Biochemist: The target is a Dabb family protein from Bacillaceae: MVEHLTFINFGNEEIEDKKVDLIDKIKAFNNHIPGVIDAQAGENFKEGFDFGISIRFKDKKSFEEYIPHPKHQEVASLLREMEMSDFTVVDFEF

The starting nanobody, numbered sequentially along its chain, is: QVQLVESGGALVQPGGSLRLSCAASGFTLSGNEMRWYRQAPGKEREWVAGMLYEYDVTSYEDSVKGRFTISRDDARNTVYLQMNSLKPEDTAVYYCNVLSRGNYWGQGTQVTVSS

Here is the predicted structure of the unmutated complex.
């Protein structure tokens, strides 16, 4: 399995409606994207980055096929409209 | 073995331009997240620019927006930071960073903006 973790800071503009839409779209990935086992996203309730994304894939091939998928591209389009100030990513197999 | 080597740092007058390069070896930059940081004398290292490859998104620290541009050349396995309208407060050692397996850093390149 592959775990794909993305942590994001946003630029503190009025983006709350976009965050709700972003969360809903990401959480729907396992219904639309082959090989996605679970997909979660949400705001951090402690110190650190503002927002987290966790996507679990069956394997590395499923992760590679996810990148061009139309539902992933919808999320990419929404993120481009949002103002990010920082990010980090962790990918691992288990 | 992953290695990052920054270059292009120089002494430049205010209002000038520089392009920094970060050459990668031991891995392919394509598909990996890239960031630039800087550290001014007596200050902590601060984030400057990032490229979130997965989403094709670039982002910049507020004081450099509109002046700095991060880019990449996959054929040369190199990431760039184009710096325009340079100011004395941009004086720092600039580091590139890759989020591939273990969060790798380069040795840095010195940028000095002074009249």
């Amino acid at each position: 399995m592959v775990e794909h973790l993305t942590f994001i800071n946003f630029g503190n503009e009025e983006i709350e409606d976009k965050k709700v839409d972003l969360i809903d779209k990401i959480k729907a990935f396992n219904n639309h994207i082959p090989g996605v086992i679970d997909a979660q996203a949400g705001e951090n309730f402690k110190e650190g980055f503002d927002f987290g994304i966790s996507i679990r894939f069956k394997d590395k091939k499923s992760f590679e096929e996810y990148i061009p998928h139309p539902k992933h591209q919808e999320v990419a389009s929404l993120l481009r409209e949002m103002e990010m100030s920082d990010f980090t990513v962790v990918d691992f197999e288990f | 073995q992953v290695q990052l080597v920054e270059s292009g740092g120089a002494l430049v007058q205010p209002g000038g331009s520089l392009r920094l390069s970060c050459a990668a070896s031991g891995f392919t930059l394509s598909g990996n997240e890239m960031r630039w940081y800087r550290q001014a004398p007596g200050k902590e290292r601060e984030w400057v620019a990032g490229m979130l490859y997965e989403y094709d998104v670039t982002s910049y620290e507020d004081s450099v927006k509109g002046r700095f541009t991060i880019s990449r050349d996959d054929a040369r396995n190199t990431v760039y930071l184009q710096m325009n309208s340079l100011k004395p407060e941009d004086t720092a050692v600039y580091y590139c960073n890759v989020l591939s397996r273990g969060n790798y850093w380069g040795q840095g390149t010195q940028v000095t903006v002074s009249s």

Structural biologist: All structures and binding effects here are computational predictions, with no experimental measurements behind them.

Biochemist: Is the nanobody predicted to be a worse binder after E54A+S59R?

Structural biologist: Yes, far worse, with no reliable pose. In CDR2, E54 hydrogen-bonds to the target's H4, Y66 and H72, which alanine cannot do. Arginine also adds bulk where S59 grazes the target's M84, S85 and F87. Either could be responsible, and the starting design stays.

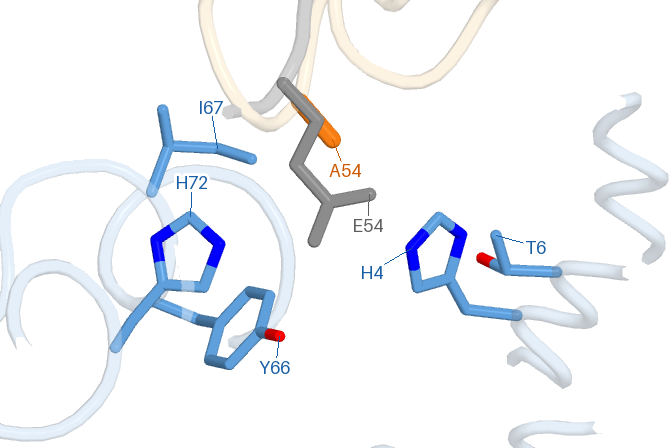
E54A near the target's H4, Y66 and H72, with the old side chain gray, the new one orange and target residues blue. Each close-up shows one of several predicted models, with close polar atoms joined by dashes; a bond that most other predictions lack is treated as absent in the text.

Biochemist: Compared with the start, does E33N+Y55F+S59A have improved predicted binding?

Structural biologist: Yes, it improves, and this becomes the best design so far. In CDR1, residue 33 trades the target's V89 for F87. F55 keeps tyrosine's contacts with the target's H72, A76 and L79 and adds V75, while A59 settles against M84 and F87. Shedding hydroxyls plausibly suits these greasy surfaces, though no single mutation can take the credit.

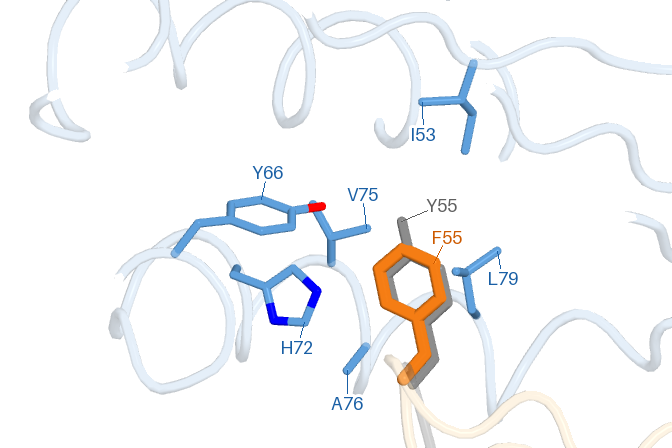
Y55F beside the target's H72, V75, A76 and L79.

Biochemist: Does L52W+E54D improve the modelled fit at the interface?

Structural biologist: No, predicted binding worsens sharply and the pose becomes uncertain. Tryptophan may be too large for L52's place against the target's M84 and F87, and aspartate may be too short to reach E54's hydrogen-bond partners.

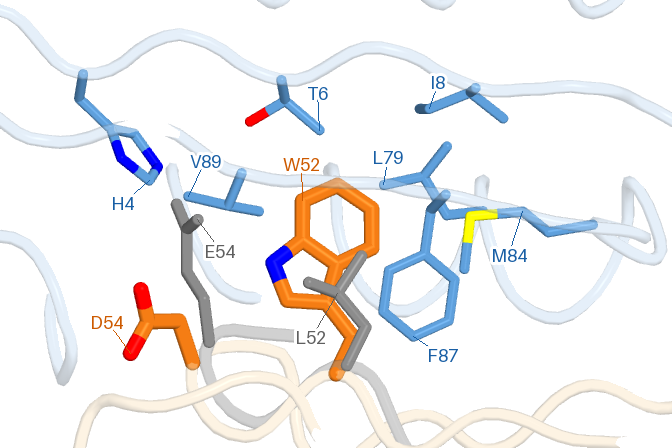
E54D and L52W with the target's H4, T6, M84 and F87.

Biochemist: Is predicted binding preserved, improved or reduced following Y53W+S100N?

Structural biologist: Improved, so both are carried forward. Y53 in CDR2 has no stable contact, whereas the larger tryptophan reaches the target's I67. Residue 100 in CDR3 makes no lasting contact before or after. The new hydrophobic packing is the likelier explanation, but it isn't isolated.

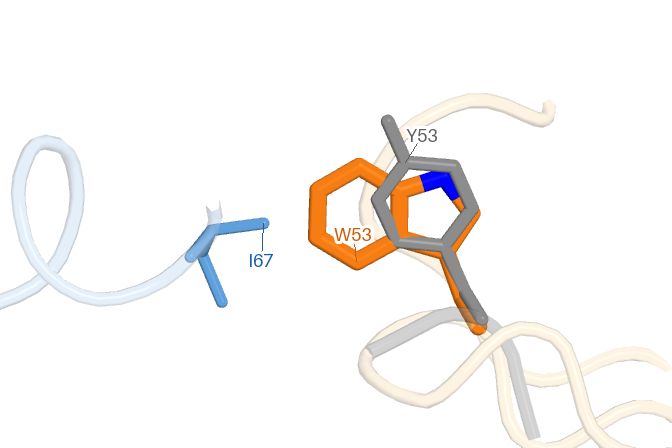
Y53W beside the target's I67.

Biochemist: Would R35L+F55H be preferred over the best design so far?

Structural biologist: No, it is predicted to bind far worse, without a dependable pose. R35 in CDR1 only brushes the target's F87, T88 and V89. F55 lies against helical H72, V75, A76 and L79, where a more polar histidine may fit poorly, though L35 could also contribute.

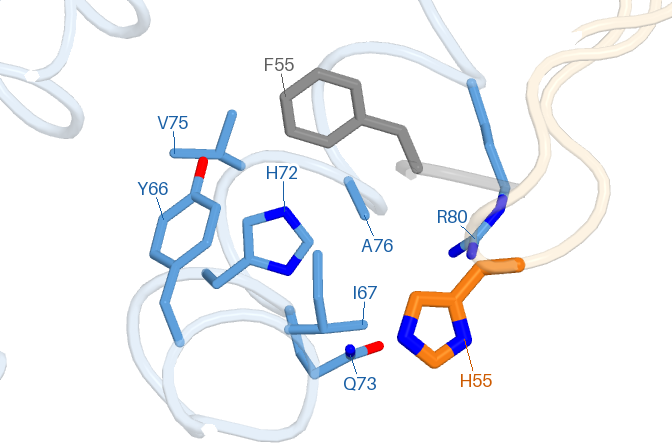
F55H laid onto the earlier design's pose, near the target's H72, V75 and A76.

Biochemist: Does G50K+V57G reduce predicted affinity?

Structural biologist: Yes, greatly. Residue 50 goes from skimming the target's F87 to packing on it, hydrogen-bonding to its backbone and forming a salt bridge with D86. But glycine gives up V57's packing on the target's L79, R80 and M84, and the binder's N33, W47 and D56 lose contacts too. A new salt bridge doesn't guarantee a better interface.

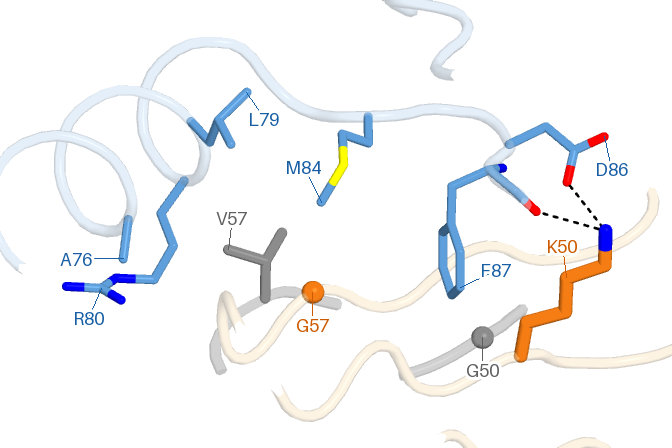
V57G and G50K with the target's L79, R80, M84, D86 and F87.

Biochemist: Is the binder expected to be worse after L52F+F55I?

Structural biologist: Yes, much worse. F52 adds the target's T6 and V89 to leucine's contacts, but I55 loses H72 and V75, and the binder's D56 loses its backbone hydrogen bond to R80. Branched isoleucine may not cover the helix as a flat ring does, or F52 may crowd its neighbors.

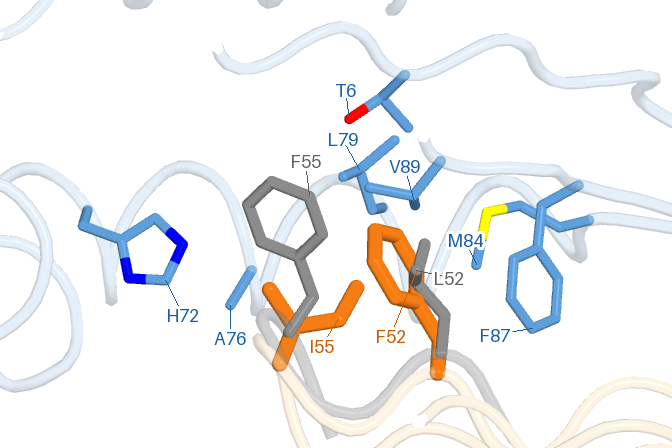
F55I and L52F with the target's T6, H72, A76, L79 and F87.

Biochemist: Against the best design so far, does R35K+F55D+D56H improve computed binding?

Structural biologist: No, it declines steeply. K35 gains packing and a backbone hydrogen bond at the target's F87. However, D55 loses H72, V75 and L79, H56 drops the backbone bond to R80, and the binder's E54 packs less well. A charge on that hydrophobic helix face is probably costly.

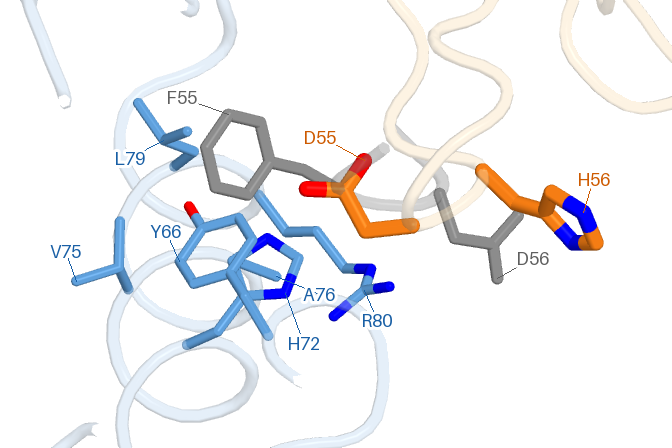
F55D and D56H near the target's H72, V75, L79 and R80.

Biochemist: Does R35W improve the modelled complementarity?

Structural biologist: No, predicted binding worsens greatly. Tryptophan rests on the target's F87, which arginine hardly touches, so the contacts don't explain the loss. Perhaps the rigid bulk hinders seating against that strand.

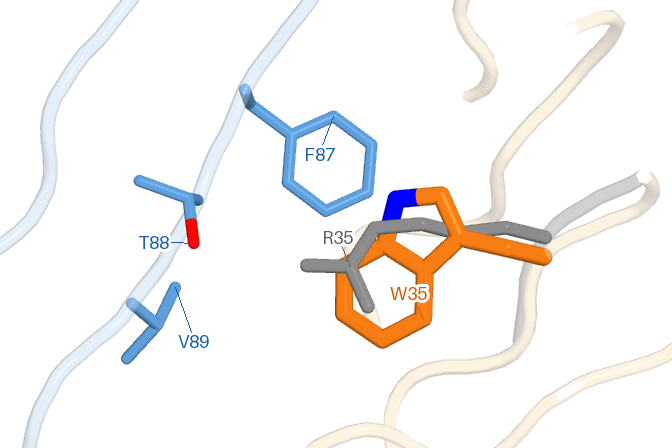
R35W beside the target's F87, T88 and V89.

Biochemist: Is computed binding preserved, improved or reduced following R35P?

Structural biologist: Improved, making this the best design so far. Proline has no steady target contact, and the binder's E54 loses packing on Y66 and I67. Yet L52 gains the target's T6, L99 gains T88, and framework E61 forms a backbone hydrogen bond with S85. I infer that a compact residue lets the surfaces settle together, consistent with the poor showing of mutants carrying leucine, lysine or tryptophan here.

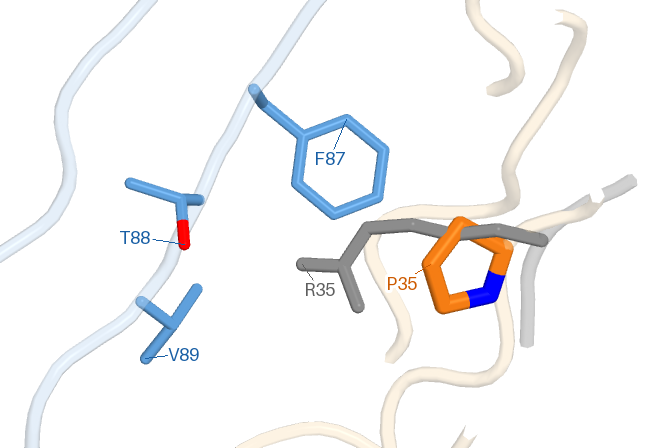
R35P beside the target's F87, T88 and V89.

Biochemist: Would T58G+L99V be preferred for engaging the target?

Structural biologist: No, the best design so far is predicted to bind better. Residue 58 only grazes the target's M84 either way, while the shorter V99 no longer reaches T88. The binder's E61 and N100 lose hydrogen bonds to the backbone of S85 and V89, and K65 swaps its salt bridge with E83 for a hydrogen bond. The whole edge seems to loosen.

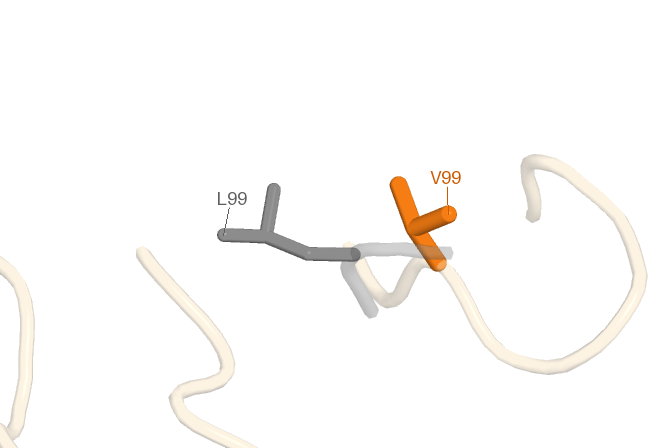
L99V, with the old binder laid onto the new pose and no target residue close enough to draw.

Biochemist: Does V57A+A59S lower the expected affinity?

Structural biologist: No, it stays about level, and neither mutation is kept. A57 retains the target's L79 and R80 but loses A76 and M84, while S59 adds S85 to its M84 and F87 contacts. The binder's E61 and L99 lose contacts, possibly offset by E54 regaining Y66 and I67.

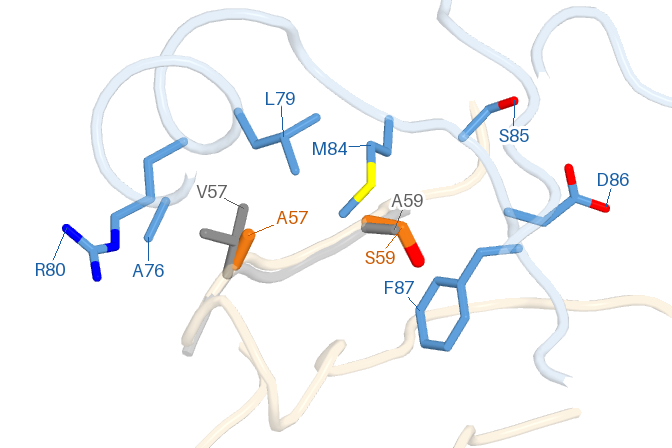
A59S and V57A with the target's L79, R80, M84, S85 and F87.

Biochemist: Is V57A alone predicted to make a worse binder?

Structural biologist: No, it is about the same, so valine stays. Alanine keeps the target's R80 but lets go of A76, L79 and M84. The binder's E54 picks up Y66 and I67, and A59 picks up D86, suggesting that the loop can compensate.

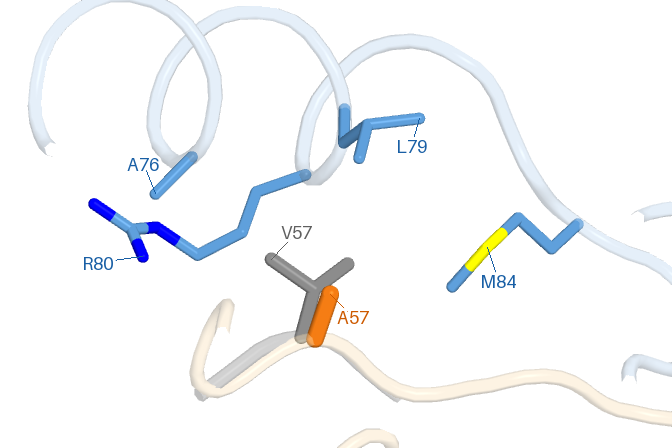
V57A near the target's A76, L79, R80 and M84.

Biochemist: Does N32S have better predicted binding than the best design so far?

Structural biologist: No, it declines. Neither side chain at this CDR1 position holds a target contact, yet the binder's E61 loses its backbone bond to S85. An indirect effect on loop shape is possible, but the contacts leave the cause unclear.

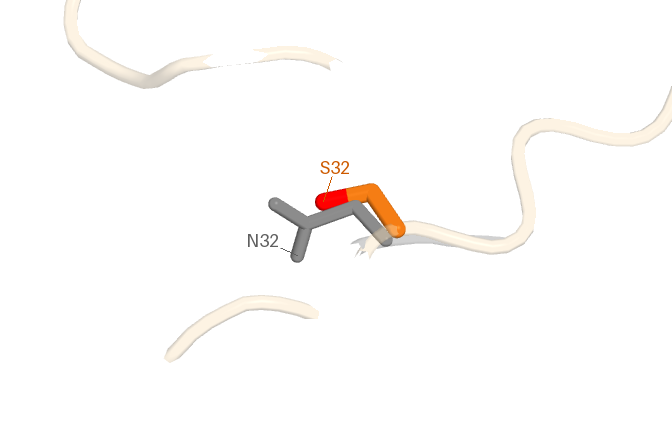
N32S, with no target residue close enough to draw.

Biochemist: Does N33Y+W53V give a better modelled fit?

Structural biologist: No, predicted binding is far worse, and no convincing pose emerges. Tyrosine may crowd the target's F87, where N33 sits, and valine is probably too short to replace W53 against I67.

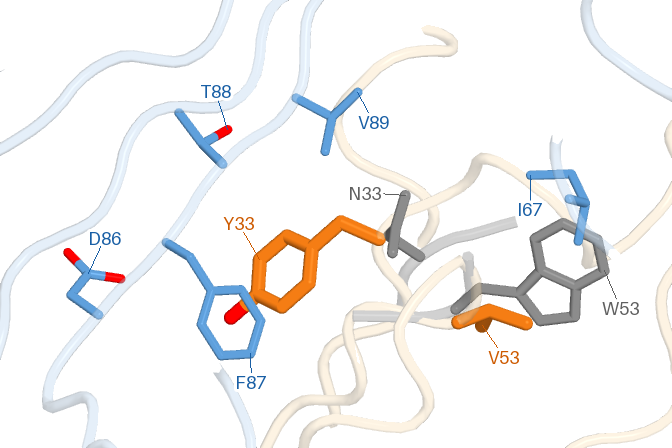
N33Y and W53V with the target's I67 and F87.

Biochemist: Is expected binding preserved, improved or reduced following A59S+L99Q+N100G?

Structural biologist: Reduced. Q99 keeps the target's T88 and adds a hydrogen bond to F87's backbone, but S59 trades F87 for S85, and G100 loses asparagine's bond to V89's backbone. The binder's Y60 and E61 also lose their backbone pairing with M84 and S85, which may outweigh the gains.

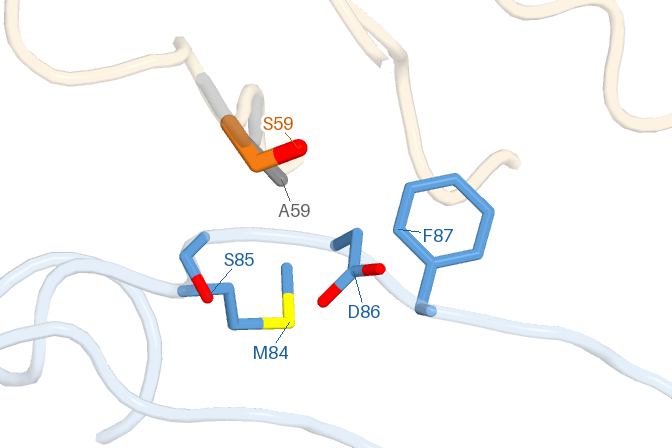
A59S beside the target's M84, S85, D86 and F87.

Biochemist: Would N33D+L52F be favored over the best design so far?

Structural biologist: No, it is predicted to bind far worse, with no trustworthy pose. Aspartate puts a charge where N33 meets the target's F87, and phenylalanine enlarges a residue already fitted against T6, M84 and F87. Every mutant with an aromatic at 52 fares badly, though always alongside another mutation.

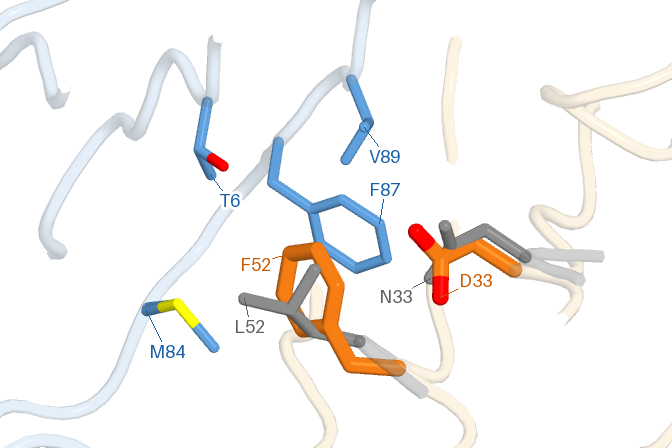
L52F and N33D laid onto the earlier design's pose, near the target's T6, M84, F87 and V89.

Biochemist: Does V57A+N100S reduce computed affinity?

Structural biologist: No, it is roughly unchanged, and neither is adopted. A57 again keeps only the target's R80, while E54 regains Y66 and I67. S100 loses the bond to V89's backbone and L99 leaves T88, so those CDR3 contacts appear dispensable here.

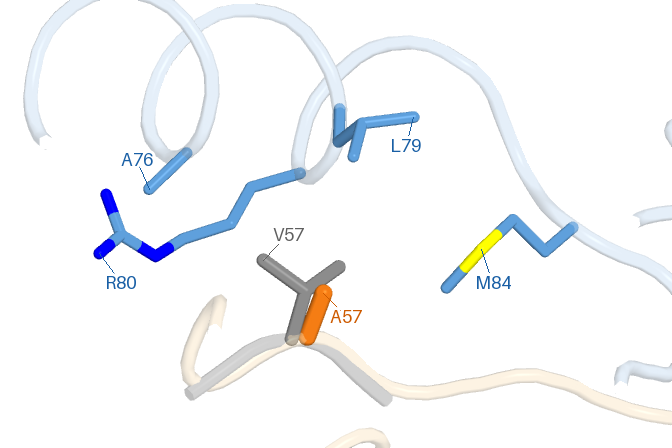
V57A with the target's A76, L79, R80 and M84.

Biochemist: Is the binder predicted to be worse after V57I+L99N?

Structural biologist: Yes, far worse. I57 keeps the target's L79, R80 and M84 but loses A76, and N99 leaves T88. The binder's L52 loses T6, and the Y60 and E61 backbone pairing disappears. Extra bulk at 57 or polarity at 99 may shift the pose.

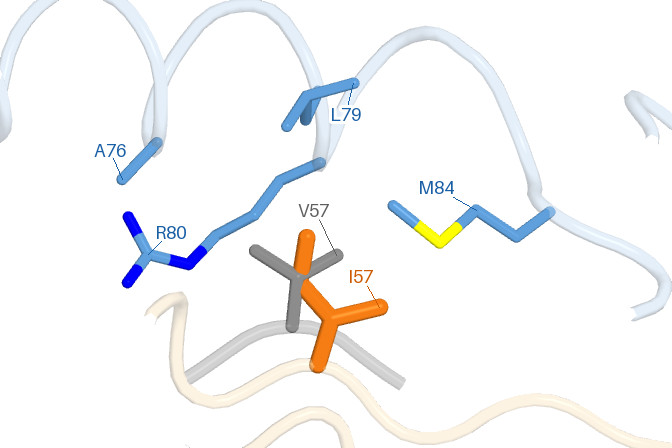
V57I against the target's A76, L79, R80 and M84.

Biochemist: Which design is best overall?

Structural biologist: The one carrying E33N+R35P+Y53W+Y55F+S59A+S100N, which has a confidently modelled interface and is predicted to bind far better than the start: QVQLVESGGALVQPGGSLRLSCAASGFTLSGNNMPWYRQAPGKEREWVAGMLWEFDVTAYEDSVKGRFTISRDDARNTVYLQMNSLKPEDTAVYYCNVLNRGNYWGQGTQVTVSS

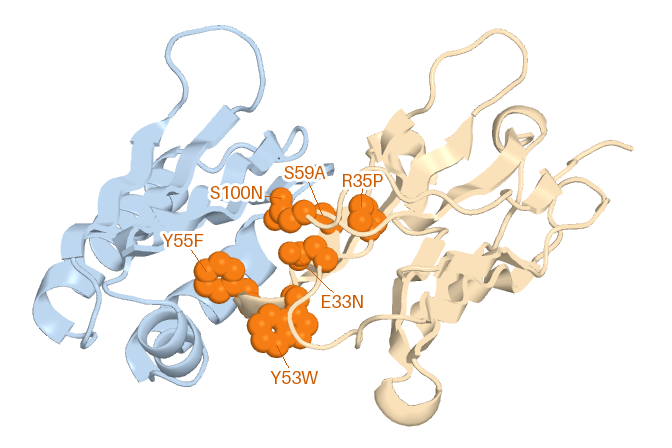
The final complex, with the target pale blue, the binder pale orange and side chains that differ from the start as orange spheres.

Biochemist: What does this target want from a binder?

Structural biologist: The predictions favor an interface carried by CDR2. They favor glutamate at 54 for the target's H4, Y66 and H72, phenylalanine at 55 for the helix from H72 to L79, and tryptophan at 53 for I67. Around the target's M84 and F87, modest side chains do best: leucine at 52, valine or alanine at 57, alanine or serine at 59, asparagine at 33 and proline at 35.

The binder's framework supports this, with W47 against the target's S85 to F87, Y60 and E61 pairing with the backbone of M84 and S85, and K65 bridging to E83. The predictions also favor keeping the binder's N32 and L99. They disfavor bulk at 35 and, less certainly because those mutations come in combinations, shortening E54, polar or branched residues at 55, and large side chains at 33, 50 or 52.